A minibinder against an actinomycete flavin reductase

The binder covers a stretch of this flavin reductase that runs from its N-terminal helix, across several strands, to a short helix and the loop that follows it. The surface is rich in arginine, with aromatic side chains set among the charges. The binder has 85 residues and four helices, with a long loop between the second and third.

Target sequence: MTQDTGVTLDSYGLRRIFGLFATGVTVITSIGSDGNWIGKTVNSFTSVSLAPPRVLFCVHQDSPMLHVLRERRVFAVNILEEGQEGVSRAFASRNGPRFGATECSTGDTGVPILNEALGFLECHVVAEHDGGDHAIVIGQVARVGRLRGERPLTFFNSAHTRLIS

Starting binder sequence: MSERQLLRDMRRDTRRMIAALEAGDDDEVDFLASPPLGDGDDPEEELFESMLRIVNAAEPDEEVRELREMIERARALDRARRARQ

Modelled complex:
């Protein structure tokens, strides 16, 4: 018996389909109780509400980021600029913190802000929901800034790409 | 996405993974295994297992057999890499 009914629901097939939905790219940043910065590239960022100002993103249930967020309850969303593919890769890697890949400032809550990003949102965690193999993190926005560049780094077809014009 | 397009994508992705593994390019291995959305506990092994489930369910032919062998080779290279770490 064949299973030729189109794209499989296996994770590889789902990744290929998810990749058809073009997104921006963000680095979520925070600070651990040990004072060390942590950062993780995600493309799941979404605005949720204007009043109150809220956003969400998703991280894997096993991610060290989730542990930090549960303890410290602060983070920043750094929206990447089109030239920051290297930064995106550095914070997607499991080989430890890669903050040397870019210049950072310290936010009001102690979280790192990536100076070369297109913009940022500094947030407090207000909720966490079970999404299956990922947790959905809801943040309330405390501060925002527009930083550098004109165009975002994007993700499409399972690859980094850029907007035209 | 048709099954044929999925298998072509998988062959391309597997070739890229083998190249990254042979070059010792750990950042590229991590990128290919864990796109920004999915960063699980062992993303390389989950990726290979998912690819093999799809390939093993496909109608057997020469291309499917060659692809299975490529995926198993990538997995073996990754396991050897991880054993050295």
């Amino acid at each position: 018996m064949t299973q030729d009914t189109g794209v499989t629901l296996d994770s590889y097939g789902l990744r290929r389909i998810f990749g058809l939905f073009a997104t921006g790219v963000t680095v979520i940043t925070s600070i651990g109780s040990d004072g060390n910065w942590i950062g993780k590239t995600v493309n799941s960022f979404t605005s949720v509400s204007l009043a109150p100002p809220r956003v969400l993103f998703c991280v894997h249930q096993d991610s060290p980021m989730l542990h930090v967020l549960r303890e410290r309850r602060v983070f920043a969303v750094n929206i990447l600029e089109e030239g920051q593919e290297g930064v995106s890769r550095a914070f997607a890697s499991r080989n430890g913190p890669r903050f040397g890949a870019t210049e950072c400032s310290t936010g009001d809550t102690g979280v790192p802000i990536l100076n070369e990003a297109l913009g940022f949102l500094e947030c407090h965690v207000v909720a966490e929901h079970d999404g299956g193999d990922h947790a959905i993190v809801i943040g309330q926005v405390a501060r925002v800034g527009r930083l550098r560049g004109e165009r975002p780094l994007t993700f499409f077809n399972s690859a980094h790409t850029r907007l035209i014009s | 996405m048709s099954e044929r397009q999925l298998l072509r994508d998988m062959r391309r992705d597997t070739r890229r993974m083998i190249a990254a593994l042979e070059a010792g390019d750990d950042d590229e291995v991590d990128f290919l295994a864990s796109p920004p959305l999915g960063d699980g506990d062992d993303p390389e092994e989950e990726l290979f297992e998912s690819m093999l489930r799809i390939v093993n369910a496909a109608e057997p032919d020469e291309e499917v057999r060659e692809l299975r062998e490529m995926i198993e080779r990538a997995r073996a290279l990754d396991r050897a890499r991880r054993a050295r770490q």

All structures and effects described here are computed predictions of the binding interface, not measurements. Each candidate makes one swap in the parent, the best design so far, and is compared with it. A neutral or deleterious swap is dropped, leaving the parent unchanged.

Asp26Tyr, in the binder's second helix, is predicted to be neutral. The aspartate only grazes target Asn95, and the tyrosine finds no lasting contact. A large ring seems to offer little at this edge of the site.

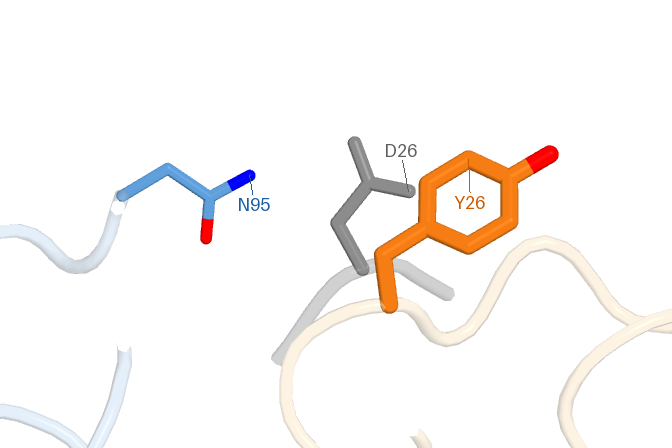
Asp26Tyr beside target Asn95, with the old side chain gray, the new one orange and the target's residues blue. Throughout, dashed lines are the polar contacts of just the one model drawn; a bond that most other predictions lack is treated as absent in the text.

Met1Gln is also predicted to be neutral. The binder's N-terminal methionine rests against target Arg16 and Ile17, whereas glutamine makes no steady contact. Chain ends are often mobile, which may be why this packing counts for little.

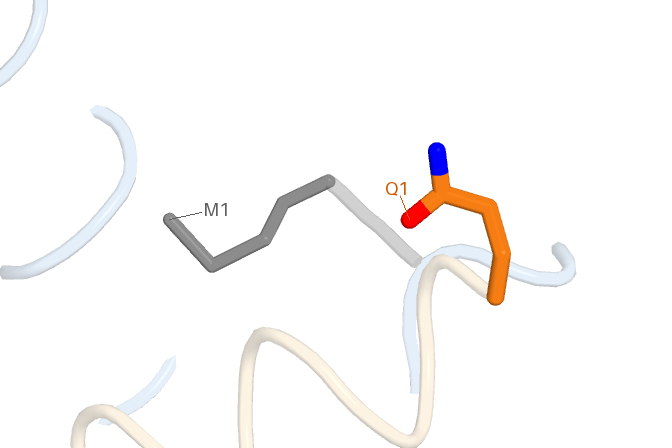
Met1Gln, with the old binder laid onto the new pose and no target residue close enough to draw.

Phe31Leu, in the second helix, is predicted to be deleterious. Phenylalanine lies against target Arg89, Phe155 and His160, and leucine keeps the two rings but loses the arginine. Packing of binder Leu6 on target Arg16 and of binder Arg53 on target Asp10 also goes. A broad aromatic face probably suits this patch because it can meet both rings and a flat, positively charged arginine.

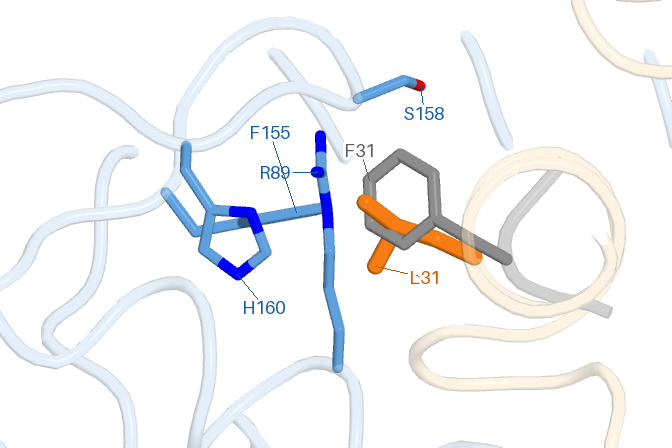
Phe31Leu among target Arg89, Phe155, Ser158 and His160.

For Leu6Phe, in the first helix, the predicted effect is deleterious. Leucine touches both Tyr12 and Arg16 of the target's N-terminal helix. Phenylalanine keeps Arg16 but trades Tyr12 for Gly13. Binder Met1 also comes away from target Arg16, and binder Arg53 stops packing on target Asp10. The rigid ring appears to fit less well between the helices.

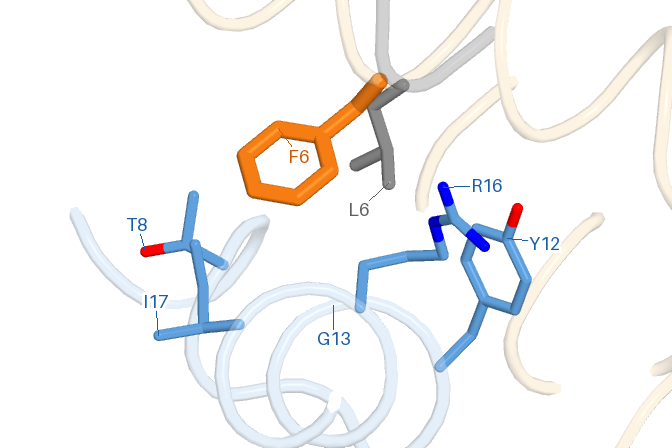
Leu6Phe with target Thr8, Tyr12, Gly13, Arg16 and Ile17.

Leu6Tyr is likewise predicted to be deleterious. Tyrosine keeps target Tyr12 and loses target Arg16. Binder Met1 again leaves that arginine, and binder Asp9 loses its backbone hydrogen bond to Tyr12. Neither aromatic residue spans both of leucine's partners, which suggests that shape matters more here than size.

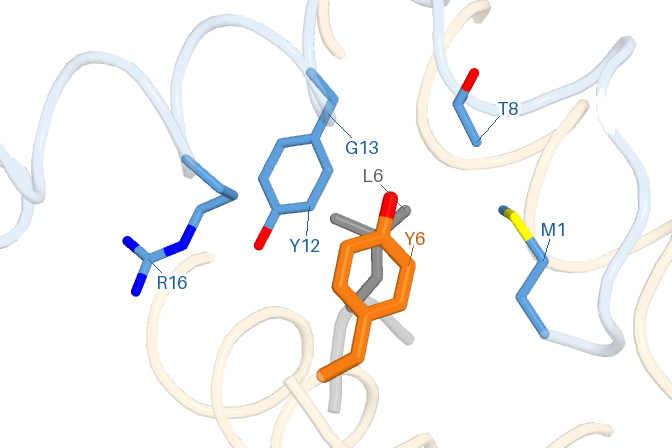
Leu6Tyr with target Met1, Thr8, Tyr12, Gly13 and Arg16.

Glu46Ser, in the third helix, has a neutral predicted effect. Glutamate just brushes target Ser11, and serine has no stable partner. Binder Leu37 and Pro43 lose their packing on target Phe18 and Arg94, respectively, without an evident cost.

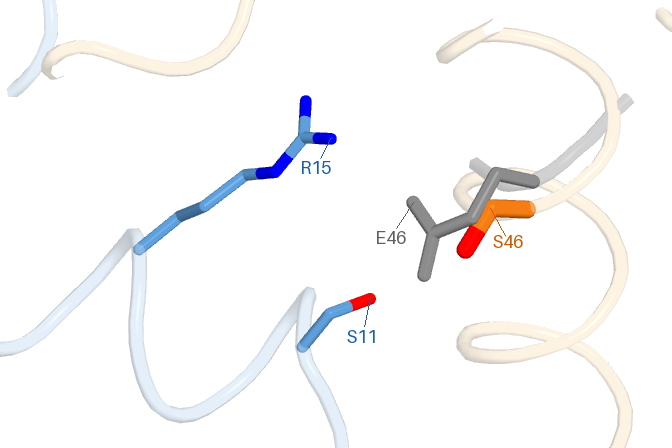
Glu46Ser near target Ser11 and Arg15.

Ser50Met, one turn further along that helix, is predicted to be strongly deleterious. Serine hydrogen-bonds to target Asp10 and Ser11 and to the backbone of Ser11 and Tyr12. With methionine, no reliable bound arrangement is predicted, so new contacts cannot be described. Backbone groups exposed at the start of a helix welcome a small hydroxyl, and a long nonpolar side chain probably crowds them while leaving them unpaired.

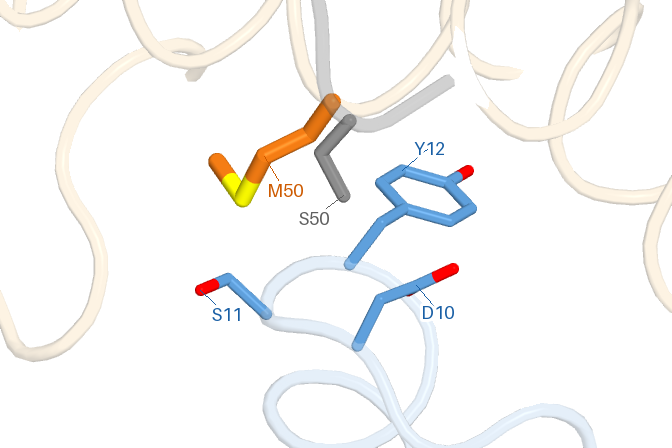
Ser50Met at target Asp10, Ser11 and Tyr12.

Asp9Leu, in the first helix, is predicted to be neutral. Aspartate packs against target Arg16 and forms a salt bridge with it, while leucine retains only the backbone hydrogen bond to target Tyr12. Binder Asp13 pairs with the same arginine, which may make this bridge dispensable.

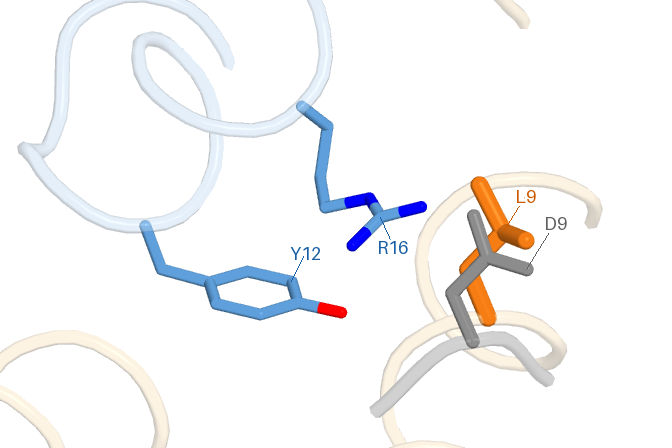
Asp9Leu beside target Tyr12 and Arg16.

The prediction for Arg53Thr, in the third helix, is deleterious. Arginine lies against target Asp10 and forms a salt bridge with it, whereas threonine makes no persistent contact. Binder Leu6 also loses target Arg16, and binder Leu37 loses target Phe18. Threonine likely lacks both the reach and the charge to engage this acidic spot.

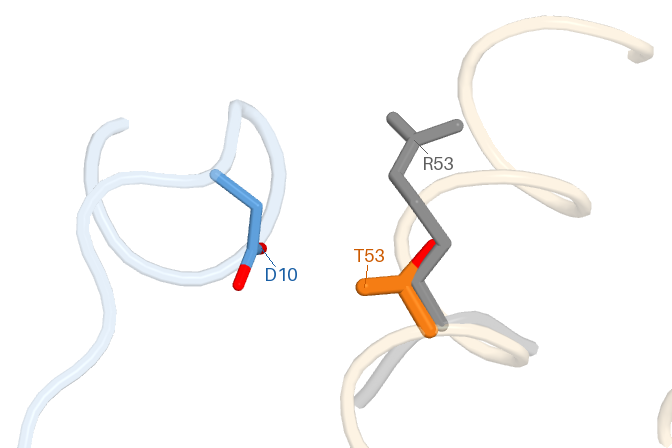
Arg53Thr opposite target Asp10.

Asp30Asn, in the second helix, is predicted to be neutral. Aspartate packs on target Ser93 and Arg94, hydrogen-bonds to the serine and to the arginine's backbone, and forms a salt bridge with the arginine. Asparagine keeps only the hydrogen bond to Ser93, and binder Asp27 loses its own bond to that serine. The contacts do not explain why so much loss is tolerated.

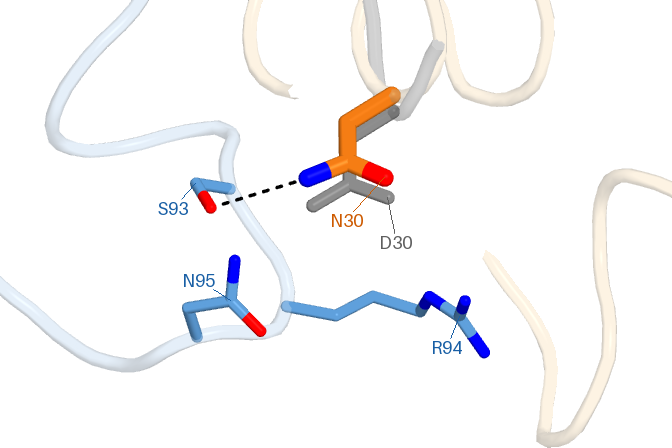
Asp30Asn against target Ser93, Arg94 and Asn95.

Asp27Glu, in the same helix, is neutral in the prediction too. Aspartate hydrogen-bonds to target Ser93 and pairs with target Arg98. The longer glutamate only skims target Arg89, Ala90, Ser93, Gly96 and Pro97, and binder Leu37 comes off target Phe18. These polar contacts may be worth little because water competes for them.

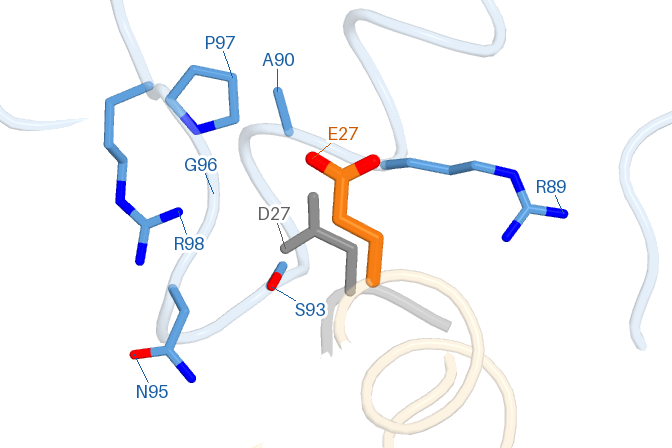
Asp27Glu near target Arg89, Ser93, Arg98 and their neighbors.

Ser34Gly, at the end of the second helix, is predicted to be beneficial and gives the new parent. Serine has no steady contact, but glycine makes a backbone hydrogen bond to target Arg15. Binder Phe31 gains packing on target Ala159, while binder Leu37 loses a backbone hydrogen bond to target His134. Glycine can adopt backbone angles that other residues resist, which may help the chain turn out of the helix close to the arginine.

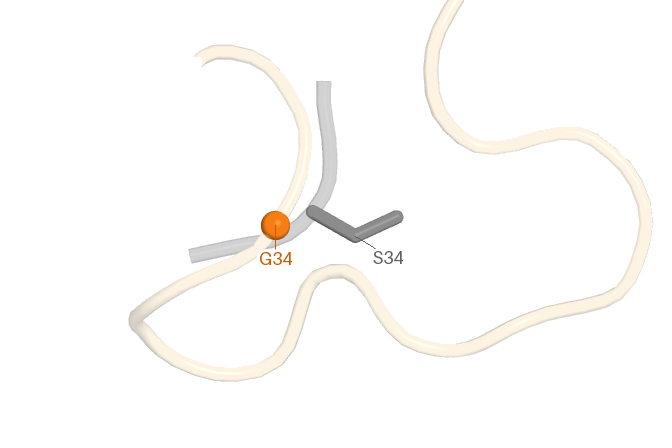
Ser34Gly, with no target residue close enough to draw.

Asp41Pro, in the long loop, is predicted to be beneficial and joins Gly34 in the parent. In the Gly34 design, the aspartate sits near the like charge of target Asp62. Proline removes that pairing and makes a backbone hydrogen bond to target Arg94. Binder Leu32 gains a backbone hydrogen bond to target Arg15, while binder Asp27 loses its bond to target Ser93. Relief of repulsion and a stiffer loop could both contribute.

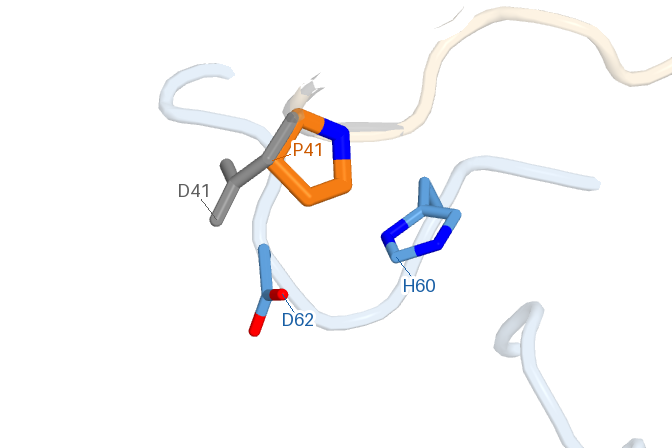
Asp41Pro near target His60 and Asp62.

For Pro35Met, at the start of the loop, the predicted effect is beneficial, and the swap is carried forward with Gly34 and Pro41. Methionine keeps proline's backbone hydrogen bond to target Arg15 and its packing on Phe155, and also reaches target Thr41 and Asn43. The long, flexible side chain plausibly fills space that proline leaves open.

Other contacts shift with it. Binder Arg16 gains a hydrogen bond to the backbone of target Ser158, binder Asp27 packs on target Arg89, and binder Asp39 leaves target His60 and gains a salt bridge with target Lys40. Binder Gly34 loses its bond to target Arg15.

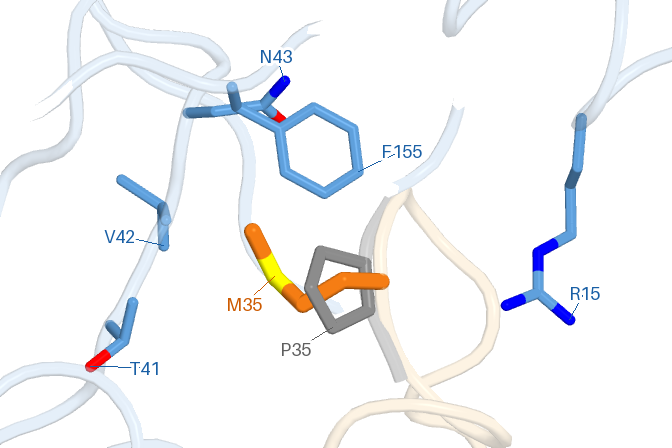
Pro35Met among target Arg15, Thr41, Val42, Asn43 and Phe155.

Phe31Arg is predicted to be strongly deleterious. Packing on target Arg89, Phe155 and His160 gives way to a hydrogen bond with the backbone of target Ser158 and a positive charge close to Arg89. Binder Arg16 loses its own bond to Ser158, binder Asp27 its bridge to target Arg98, and binder Leu6 its packing on target Arg16. Repulsion on top of lost packing could explain why arginine costs more than leucine.

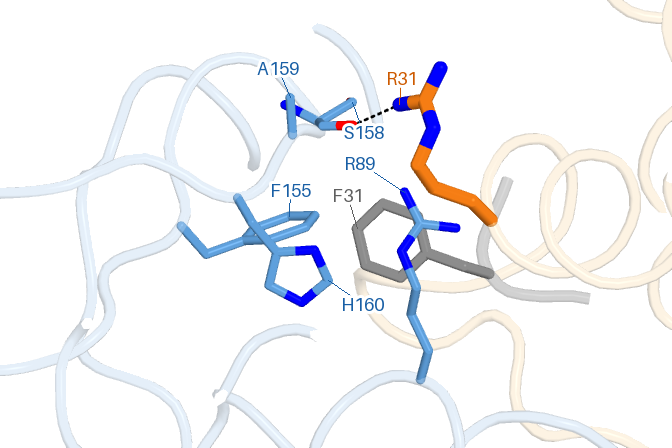
Phe31Arg with target Arg89, Phe155, Ser158, Ala159 and His160.

Asp9Val has a neutral predicted effect. Valine still packs on target Arg16 but cannot form the salt bridge. Binder Arg12 no longer sits near that like charge, while hydrogen bonds from binder Arg16 to target Ser158 and from binder Leu32 to target Arg15 disappear. As with leucine, the acid appears optional.

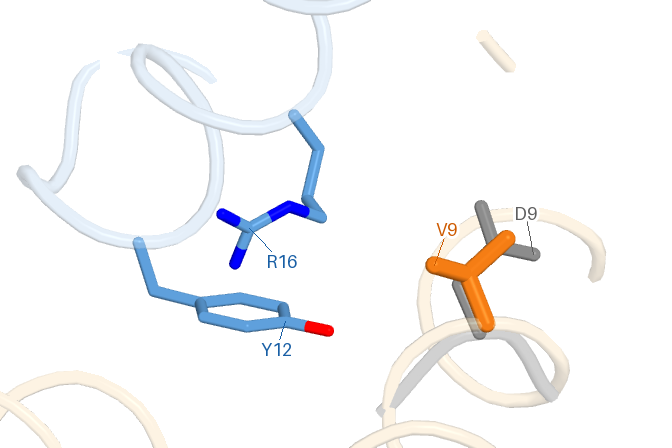
Asp9Val beside target Tyr12 and Arg16.

Ser50Asp is strongly deleterious in the prediction. Serine's hydrogen bonds to target Asp10, Ser11 and the Tyr12 backbone vanish, along with its packing on Tyr12, leaving only glancing contact with Ser11 and Tyr12. Binder Leu32, Met35 and Ile54 lose contacts with target Arg15, Thr41 and Val7, respectively. Aspartate cannot donate a hydrogen bond and may be repelled by Asp10. Together with methionine, it points to a tight site suited to a small hydroxyl.

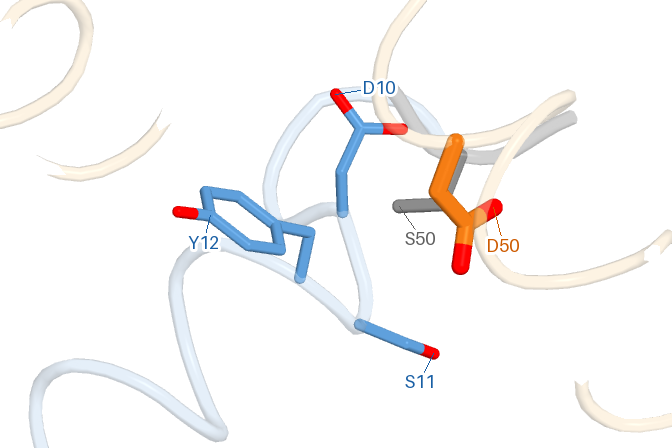
Ser50Asp at target Asp10, Ser11 and Tyr12.

Asp39Glu, in the loop, is predicted to be neutral. Glutamate keeps the packing on target Lys40 but loses the salt bridge to it and the hydrogen bond to target His134. Binder Met35 comes off target Thr41, while binder Arg82 is no longer near the like charge of target Arg94. These changes may be minor or may offset one another.

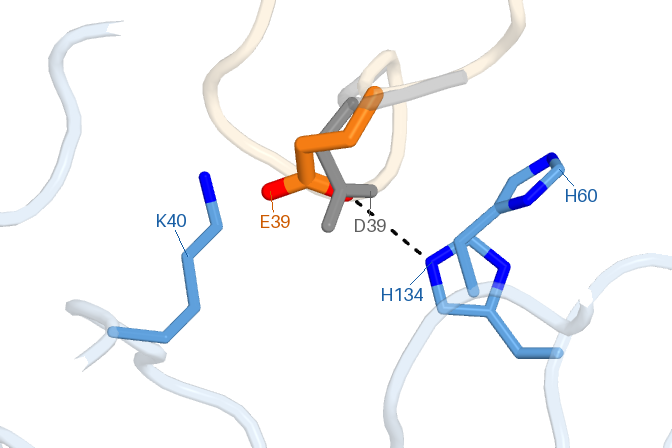
Asp39Glu with target Lys40, His60 and His134.

The best design combines Ser34Gly/Pro35Met/Asp41Pro. It is predicted to be far better than the starting binder, and its interface is modelled with confidence.

Final binder sequence: MSERQLLRDMRRDTRRMIAALEAGDDDEVDFLAGMPLGDGPDPEEELFESMLRIVNAAEPDEEVRELREMIERARALDRARRARQ

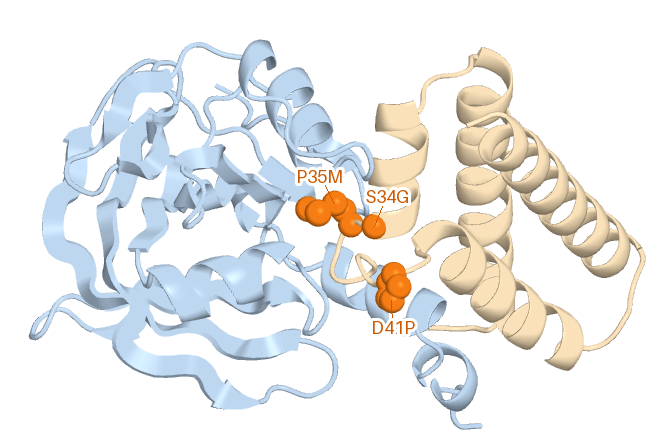
The final complex, with the target pale blue, the binder pale orange and the side chains that differ from the start as orange spheres.

Against this target, the predictions favor a small hydroxyl at binder position 50, facing target Asp10, Ser11 and Tyr12, and an aromatic ring at 31, against target Arg89, Phe155 and His160. They also favor leucine at 6, touching target Tyr12 and Arg16, and a long, positive side chain at 53 to pair with target Asp10. Around the loop they prefer glycine at 34, a flexible nonpolar side chain at 35 that reaches target Thr41, Asn43 and Phe155, and proline over an acid at 41, near target Asp62.

Binder positions 1, 9, 26, 27, 30, 39 and 46 tolerate the swaps tried, even where a salt bridge is lost. The predictions argue most strongly against bulk or negative charge at 50 and positive charge at 31, and also against aromatic rings at 6, a smaller aliphatic residue at 31 and a short, uncharged one at 53.